Tuning a minibinder against a bacterial N-acetyltransferase domain

The starting design was a helical minibinder of 78 residues that lay with its second and third helices against an N-acetyltransferase domain-containing protein from bacteria. No measurements were made in a lab, so every structure and every effect described here came from computation.

The target sequence: MIQAKELAPTHFHSIELMNELSDKLKIITGDTGTSSFDIESFIAEKGVFIVIYEEDAAVGCGSLRRHDVESCELKRMYSRKRGIGRMLMAELFEKARHLGYSRMVLSTRRVNIEAVNFYLRNGFDEISPYGHYCSKPESICMARYL

The starting binder sequence: LSPFRRELRRMYRAFKRKMLRMKRQGASKAEARAAMEEALALLLAYAIKNEHDLSEADEEFFSNIVLAHILMFAAVFG

Co-folded model of the target and the binder:
Amino acid sequence: MIQAKELAPTHFHSIELMNELSDKLKIITGDTGTSSFDIESFIAEKGVFIVIYEEDAAVGCGSLRRHDVESCELKRMYSRKRGIGRMLMAELFEKARHLGYSRMVLSTRRVNIEAVNFYLRNGFDEISPYGHYCSKPESICMARYL
Amino acid sequence: LSPFRRELRRMYRAFKRKMLRMKRQGASKAEARAAMEEALALLLAYAIKNEHDLSEADEEFFSNIVLAHILMFAAVFG
Repeated sequence: MIQAKELAPTHFHSIELMNELSDKLKIITGDTGTSSFDIESFIAEKGVFIVIYEEDAAVGCGSLRRHDVESCELKRMYSRKRGIGRMLMAELFEKARHLGYSRMVLSTRRVNIEAVNFYLRNGFDEISPYGHYCSKPESICMARYL
Repeated sequence: LSPFRRELRRMYRAFKRKMLRMKRQGASKAEARAAMEEALALLLAYAIKNEHDLSEADEEFFSNIVLAHILMFAAVFG
């Protein structure tokens, strides 16, 4: 059974999952960032952090923050376990709807082909860059209605 | 106070002393951040070792201790 829980970004499951995501992204993008995990940036983002559980095991996460009146931004989408990405995405959609959003936006690096294809399969389409991504051609911005 | 929470509190006190000592010795912000990251890694390892015995209150206490580390670092090395 898959369940979504809102947890503090400083919860040990949250930190563990974020460290794993950070390591994976370094491999995919080639970035050599200064740290595997940047908790300070996480806290400053002012959103909700969601951990996805299968039984009692943490298997994935994502964070949601307000983008505009209708939209949330999905950040730090990660699945620890192969083959559950669609189910994790469905749980994040449901949480976003419960929070009152009707649209979800995100950005990812274009070189992260697997992520881009995953979001396309889950109903996202490319949109014009938003916010600070307007100056970052290496990133693709995407959106979907909920 | 549970043994888990007592150990977390001990780890925080040791970290606080280290931050103040590093400041007195002229350590850079980058060096202090590396020390904070090591301390947080130790906290995480300890929590994982004990995860099957933790109450929800223990988990909340852990979360607050991590935040305390970050705030202590910011207070000393801003």

Binder residues Leu44, Ala47, Glu51, Leu54, Glu59 and Phe62 gathered around the target's Phe12. From the third helix, Glu59 hydrogen-bonded to target His11 and Ser63 to target Thr10, while Val66 rested on the target's Thr10 and Ile15, and Ile70 on its Ile39 and Glu40. From the second helix, Arg33 formed a salt bridge with target Glu40, and Glu37 hydrogen-bonded to target Ser35. Each trial made one mutation in the parent sequence, meaning the best design up to that point.

The first trial put asparagine in place of Arg33, and the predicted outcome for binding was no real change. Asparagine, short and uncharged, gave up the salt bridge with target Glu40 and found no lasting contact of its own. The ion pair therefore seemed to contribute little, as is common where water competes for the charges.

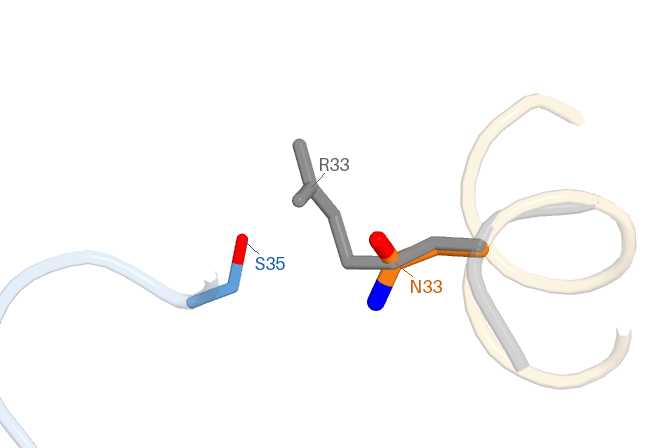
Asparagine in place of Arg33 near target Ser35, with the old binder laid onto the new pose and, as in all close-ups, the old side chain gray, the new one orange and target residues blue. The close-ups each come from a single predicted structure, whose polar contacts are dashed; the text follows the consensus of the predictions, so the two can differ.

With valine in place of Ser63, predicted binding suffered. Serine had nestled against target Thr10, making both a backbone and a side-chain hydrogen bond, whereas the variant could not be placed reliably on the target. A wholly nonpolar side chain may have been a poor match for this polar stretch of loop.

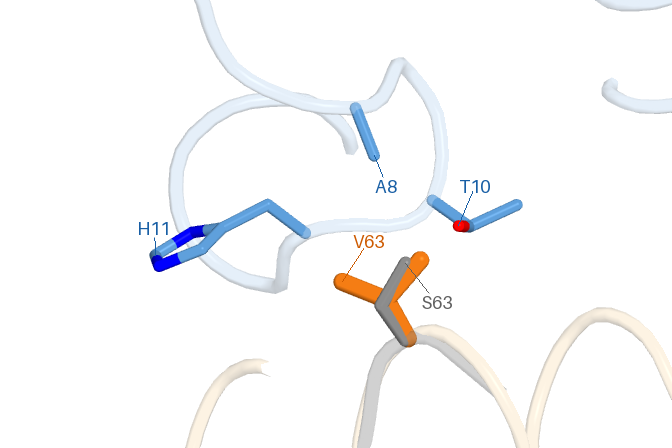
Valine in place of Ser63, laid onto the parent's pose beside target Ala8, Thr10 and His11.

Carrying leucine in place of Ala47, the binder was predicted to be weaker than the parent sequence. Alanine's lone methyl group on the second helix had touched target Phe12, and the variant's binding position was uncertain. Such a small residue in contact with a ring suggested a close fit, with no room for three more carbons.

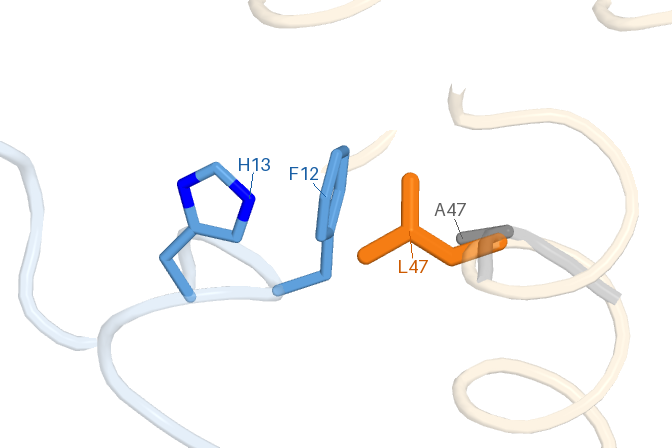
Leucine in place of Ala47, laid onto the parent's pose beside target Phe12 and His13.

Threonine in place of Ser63 left the computed affinity about where it was. It kept the backbone hydrogen bond and the packing with target Thr10, though the other hydrogen bond disappeared, as did the contact of binder Leu44 with target Glu16. Threonine has nearly the shape of valine, so the contrast between them suggested that a hydroxyl group suited this position even without that particular bond.

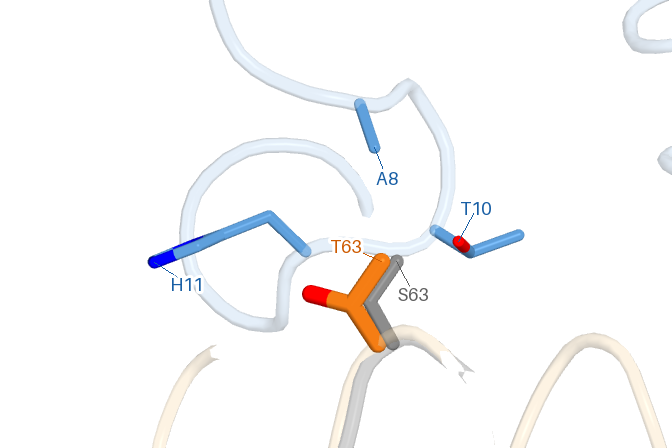
Threonine in place of Ser63, with target Ala8, Thr10 and His11.

The next trial put valine in place of Ile48 on the second helix, and the expected result was essentially unchanged binding. Both side chains only grazed target Glu16. The carbon that was removed had apparently been doing little at the interface.

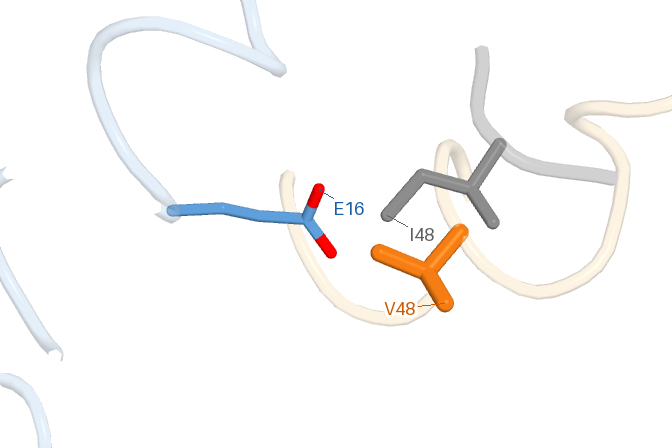
Valine in place of Ile48, with target Glu16.

As for histidine in place of Glu51, modelled binding declined. Glutamate had lain against target Phe12 near the end of the second helix, and the variant yielded no dependable complex. The mutation traded a flexible, negative side chain for a rigid, mostly neutral ring, and either shape or charge could have been responsible.

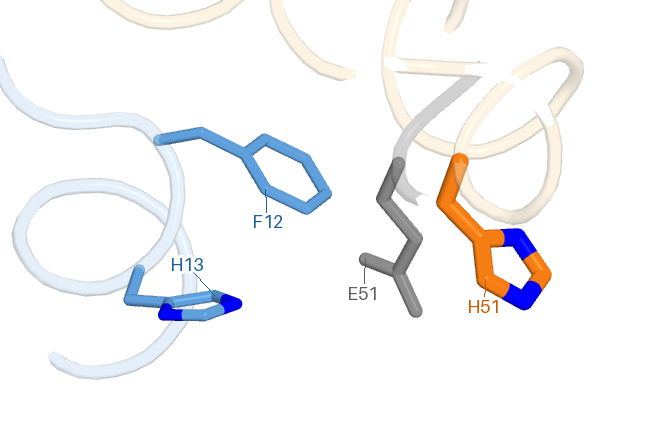
Histidine in place of Glu51, with target Phe12 and His13.

With leucine in place of Phe62, the design was computed to be a weaker binder than the parent sequence. The phenylalanine on the third helix had pressed against both His11 and Phe12 of the target, while the variant's placement was doubtful. Leucine is also hydrophobic, so the likely loss was the broad, flat face that an aromatic ring offers to other rings.

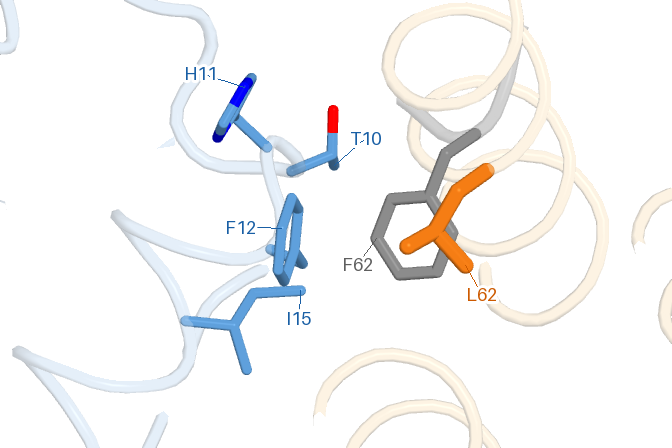
Leucine in place of Phe62, with target Thr10, His11, Phe12 and Ile15.

Tyrosine in place of Phe73 did not appreciably alter the predicted affinity. Either ring, late in the third helix, merely brushed target Glu40, and the added hydroxyl gained no partner on the target. Binder Ser63 lost its side-chain hydrogen bond to target Thr10, another sign that this bond was dispensable.

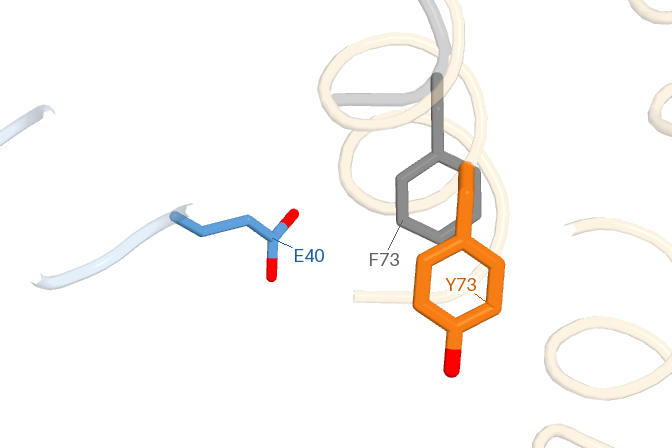
Tyrosine in place of Phe73, with target Glu40.

Valine was then put in place of the binder's Leu40, and the predicted outcome was an improvement. Neither residue held a steady contact with the target from this spot on the second helix, so the contacts did not explain the gain. The variant became the parent sequence.

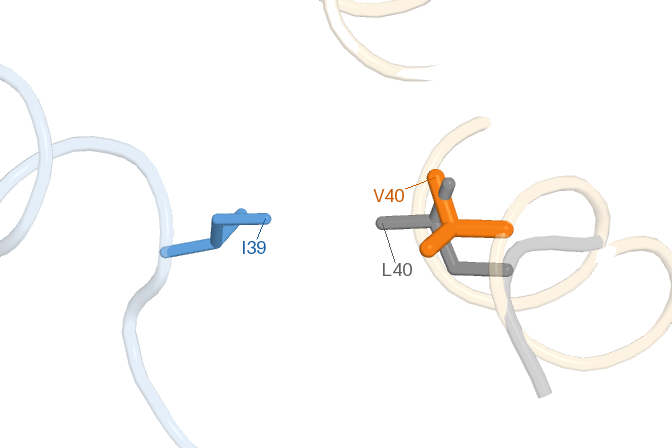
Valine in place of binder Leu40, with target Ile39.

With proline in place of Phe62, predicted binding suffered greatly. In the current parent the ring lay against target Phe12, and the variant had no credible position on the target. Like leucine, proline removed the aromatic surface. It also lacks the backbone amide hydrogen that a helix needs, so distortion of the third helix may have accounted for the larger drop.

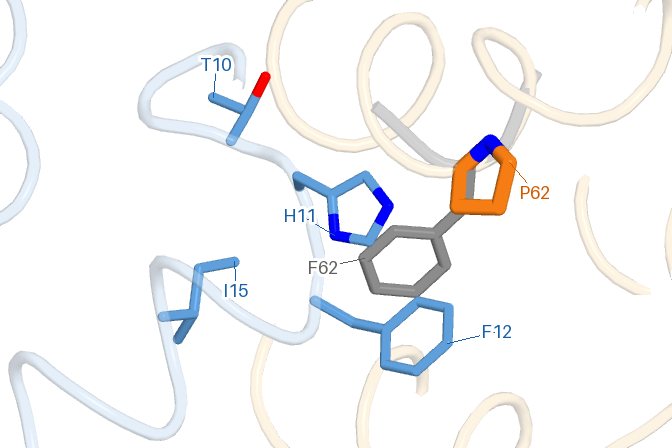
Proline in place of Phe62, laid onto the parent's pose beside target Thr10, His11, Phe12 and Ile15.

Carrying valine in place of Ile70, the binder was expected to be stronger than the parent sequence. Isoleucine had rested on target Ile39, whereas valine met target Ile43, one helical turn farther along. Both pairings were hydrophobic, but the shorter side chain may have let the third helix settle more comfortably against this patch. Val70 joined Val40 in the parent sequence.

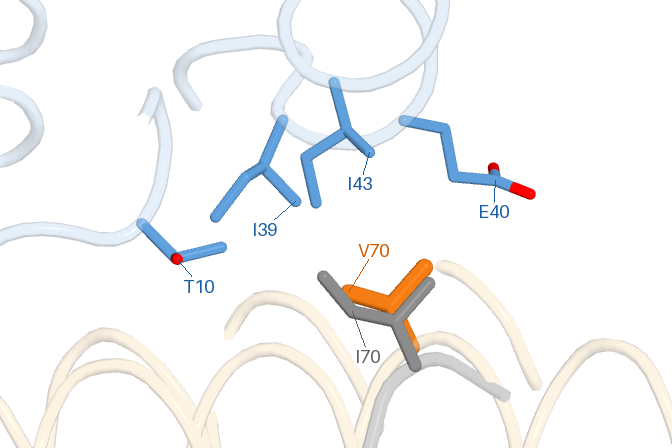
Valine in place of Ile70, with target Thr10, Ile39, Glu40 and Ile43.

Tyrosine in place of Val66 decreased the computed affinity. It touched the same target residues, Thr10 and Ile15, and binder Ser63 gained a hydrogen bond to the backbone of target His11. However, binder Arg33 lost its salt bridge, and binder Met36 lost the contacts it had by then with the target's Ile39 and Glu40. The bulky ring perhaps wedged that end of the interface open, with the lost packing probably costing more than the ion pair.

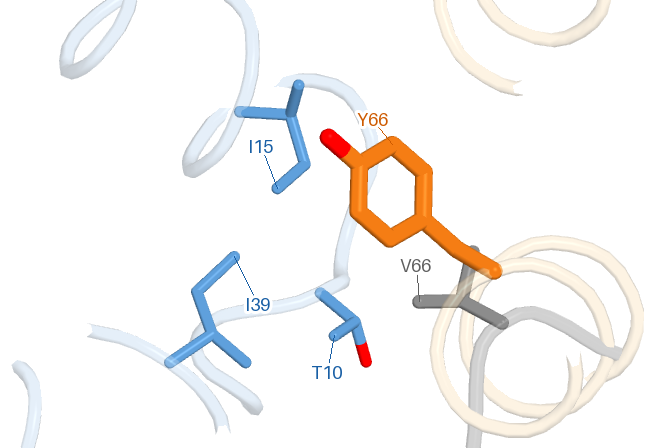
Tyrosine in place of Val66, with target Thr10, Ile15 and Ile39.

The following trial put leucine in place of Ile48, and the modelled result was better binding. Isoleucine had only skimmed target Glu16, but leucine lay against both that residue and target Phe12. Binder Glu51 also gained a hydrogen bond to target His13 and Val70 picked up target Ile39, while Ser63 lost a hydrogen bond to target Thr10. Leucine branches one carbon farther from the backbone than isoleucine or valine, which plausibly brought its bulk within reach of the ring. Leu48 was carried forward.

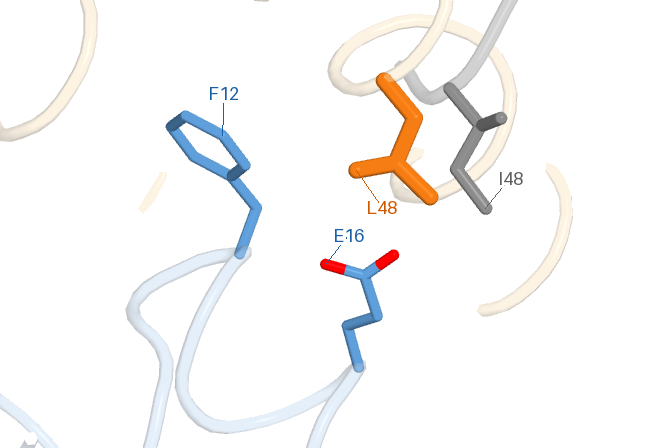
Leucine in place of Ile48, with target Phe12 and Glu16.

When isoleucine was restored in place of Val70, predicted binding worsened. Valine had been touching the target's Ile39 and Ile43, whereas isoleucine touched Ile39 and Glu40, and binder Met36 lost its hold on target Ile39. This agreed with the earlier swap and suggested that the smaller residue fitted the two target isoleucines better.

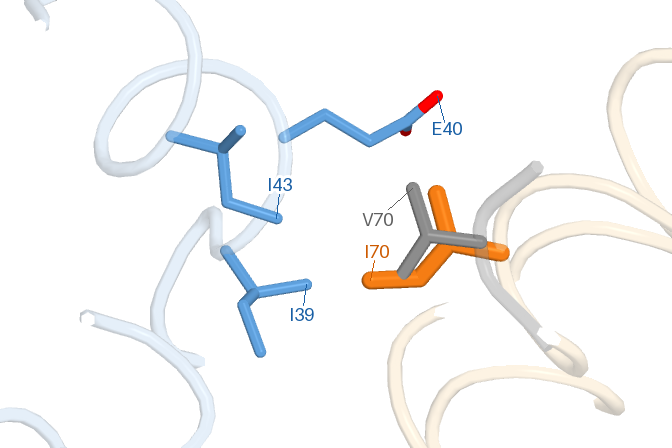
Isoleucine in place of Val70, with target Ile39, Glu40 and Ile43.

Carrying leucine again in place of Val40, the binder was predicted to be much the same as the parent sequence. Valine had by now come to rest on target Ile15. Leucine met target Ile39 instead, while the binder's Met36 and Val70 both lost contact with that residue, so one set of hydrophobic contacts may simply have replaced another. Valine stayed, although its earlier advantage seemed to depend on the surrounding sequence.

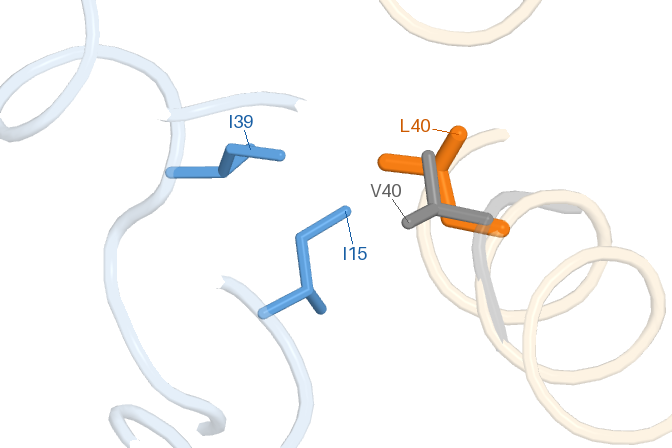
Leucine in place of binder Val40, with target Ile15 and Ile39.

Phenylalanine in place of Ala47 sharply decreased the predicted affinity. Alanine had still been sitting against target Phe12, and no trustworthy complex emerged for the variant. Together with the leucine result, this pointed to crowding, which would outweigh any benefit from pairing two aromatic rings.

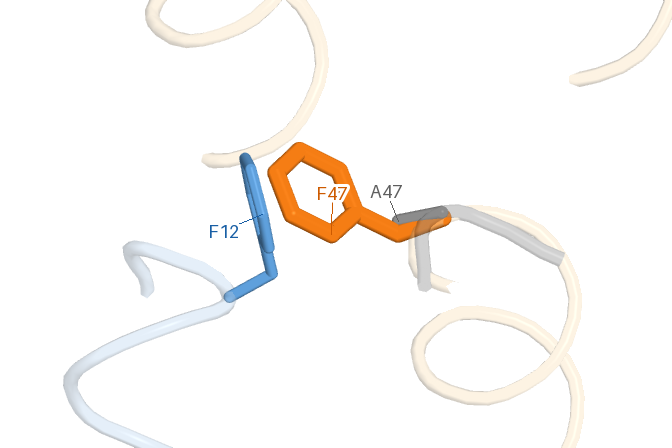
Phenylalanine in place of Ala47, laid onto the parent's pose beside target Phe12.

The best design overall had valine in place of Leu40, leucine in place of Ile48 and valine in place of Ile70. It was predicted to bind far better than the starting design, and its interface was modelled with confidence.

The final binder sequence: LSPFRRELRRMYRAFKRKMLRMKRQGASKAEARAAMEEAVALLLAYALKNEHDLSEADEEFFSNIVLAHVLMFAAVFG

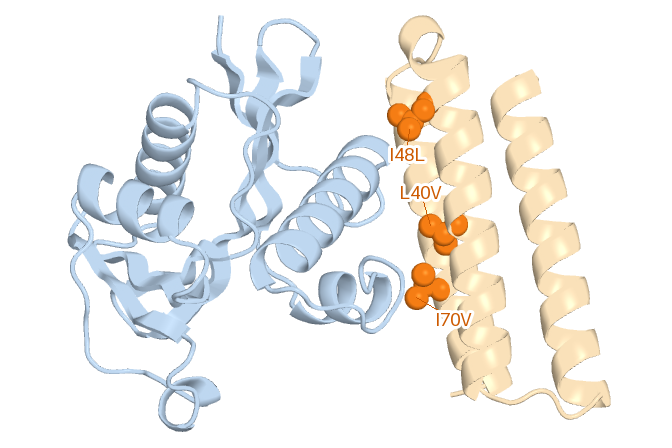
The whole final complex, with the target pale blue, the binder pale orange and the side chains that differ from the start as orange spheres.

For this target, the predictions favored a close-fitting enclosure around its Phe12. On the binder, that meant an aromatic ring at position 62, a small alanine at 47, a leucine reaching in from 48, and glutamate rather than histidine at 51. Binder Leu44, Leu54 and Glu59 completed the enclosure but were never varied. Beside the target's Thr10 and His11, a small hydroxyl-bearing residue, serine or threonine, was preferred at binder position 63.

Against the target's Ile15, Ile39 and Ile43, the predictions favored compact hydrophobic side chains: valine at binder positions 66 and 70, and less firmly at 40. The salt bridge from binder position 33 and the choice of ring at 73 mattered little. The mutations to avoid were added bulk at 47, 66 or 70, valine at 63, and loss of the ring at 62, above all to proline.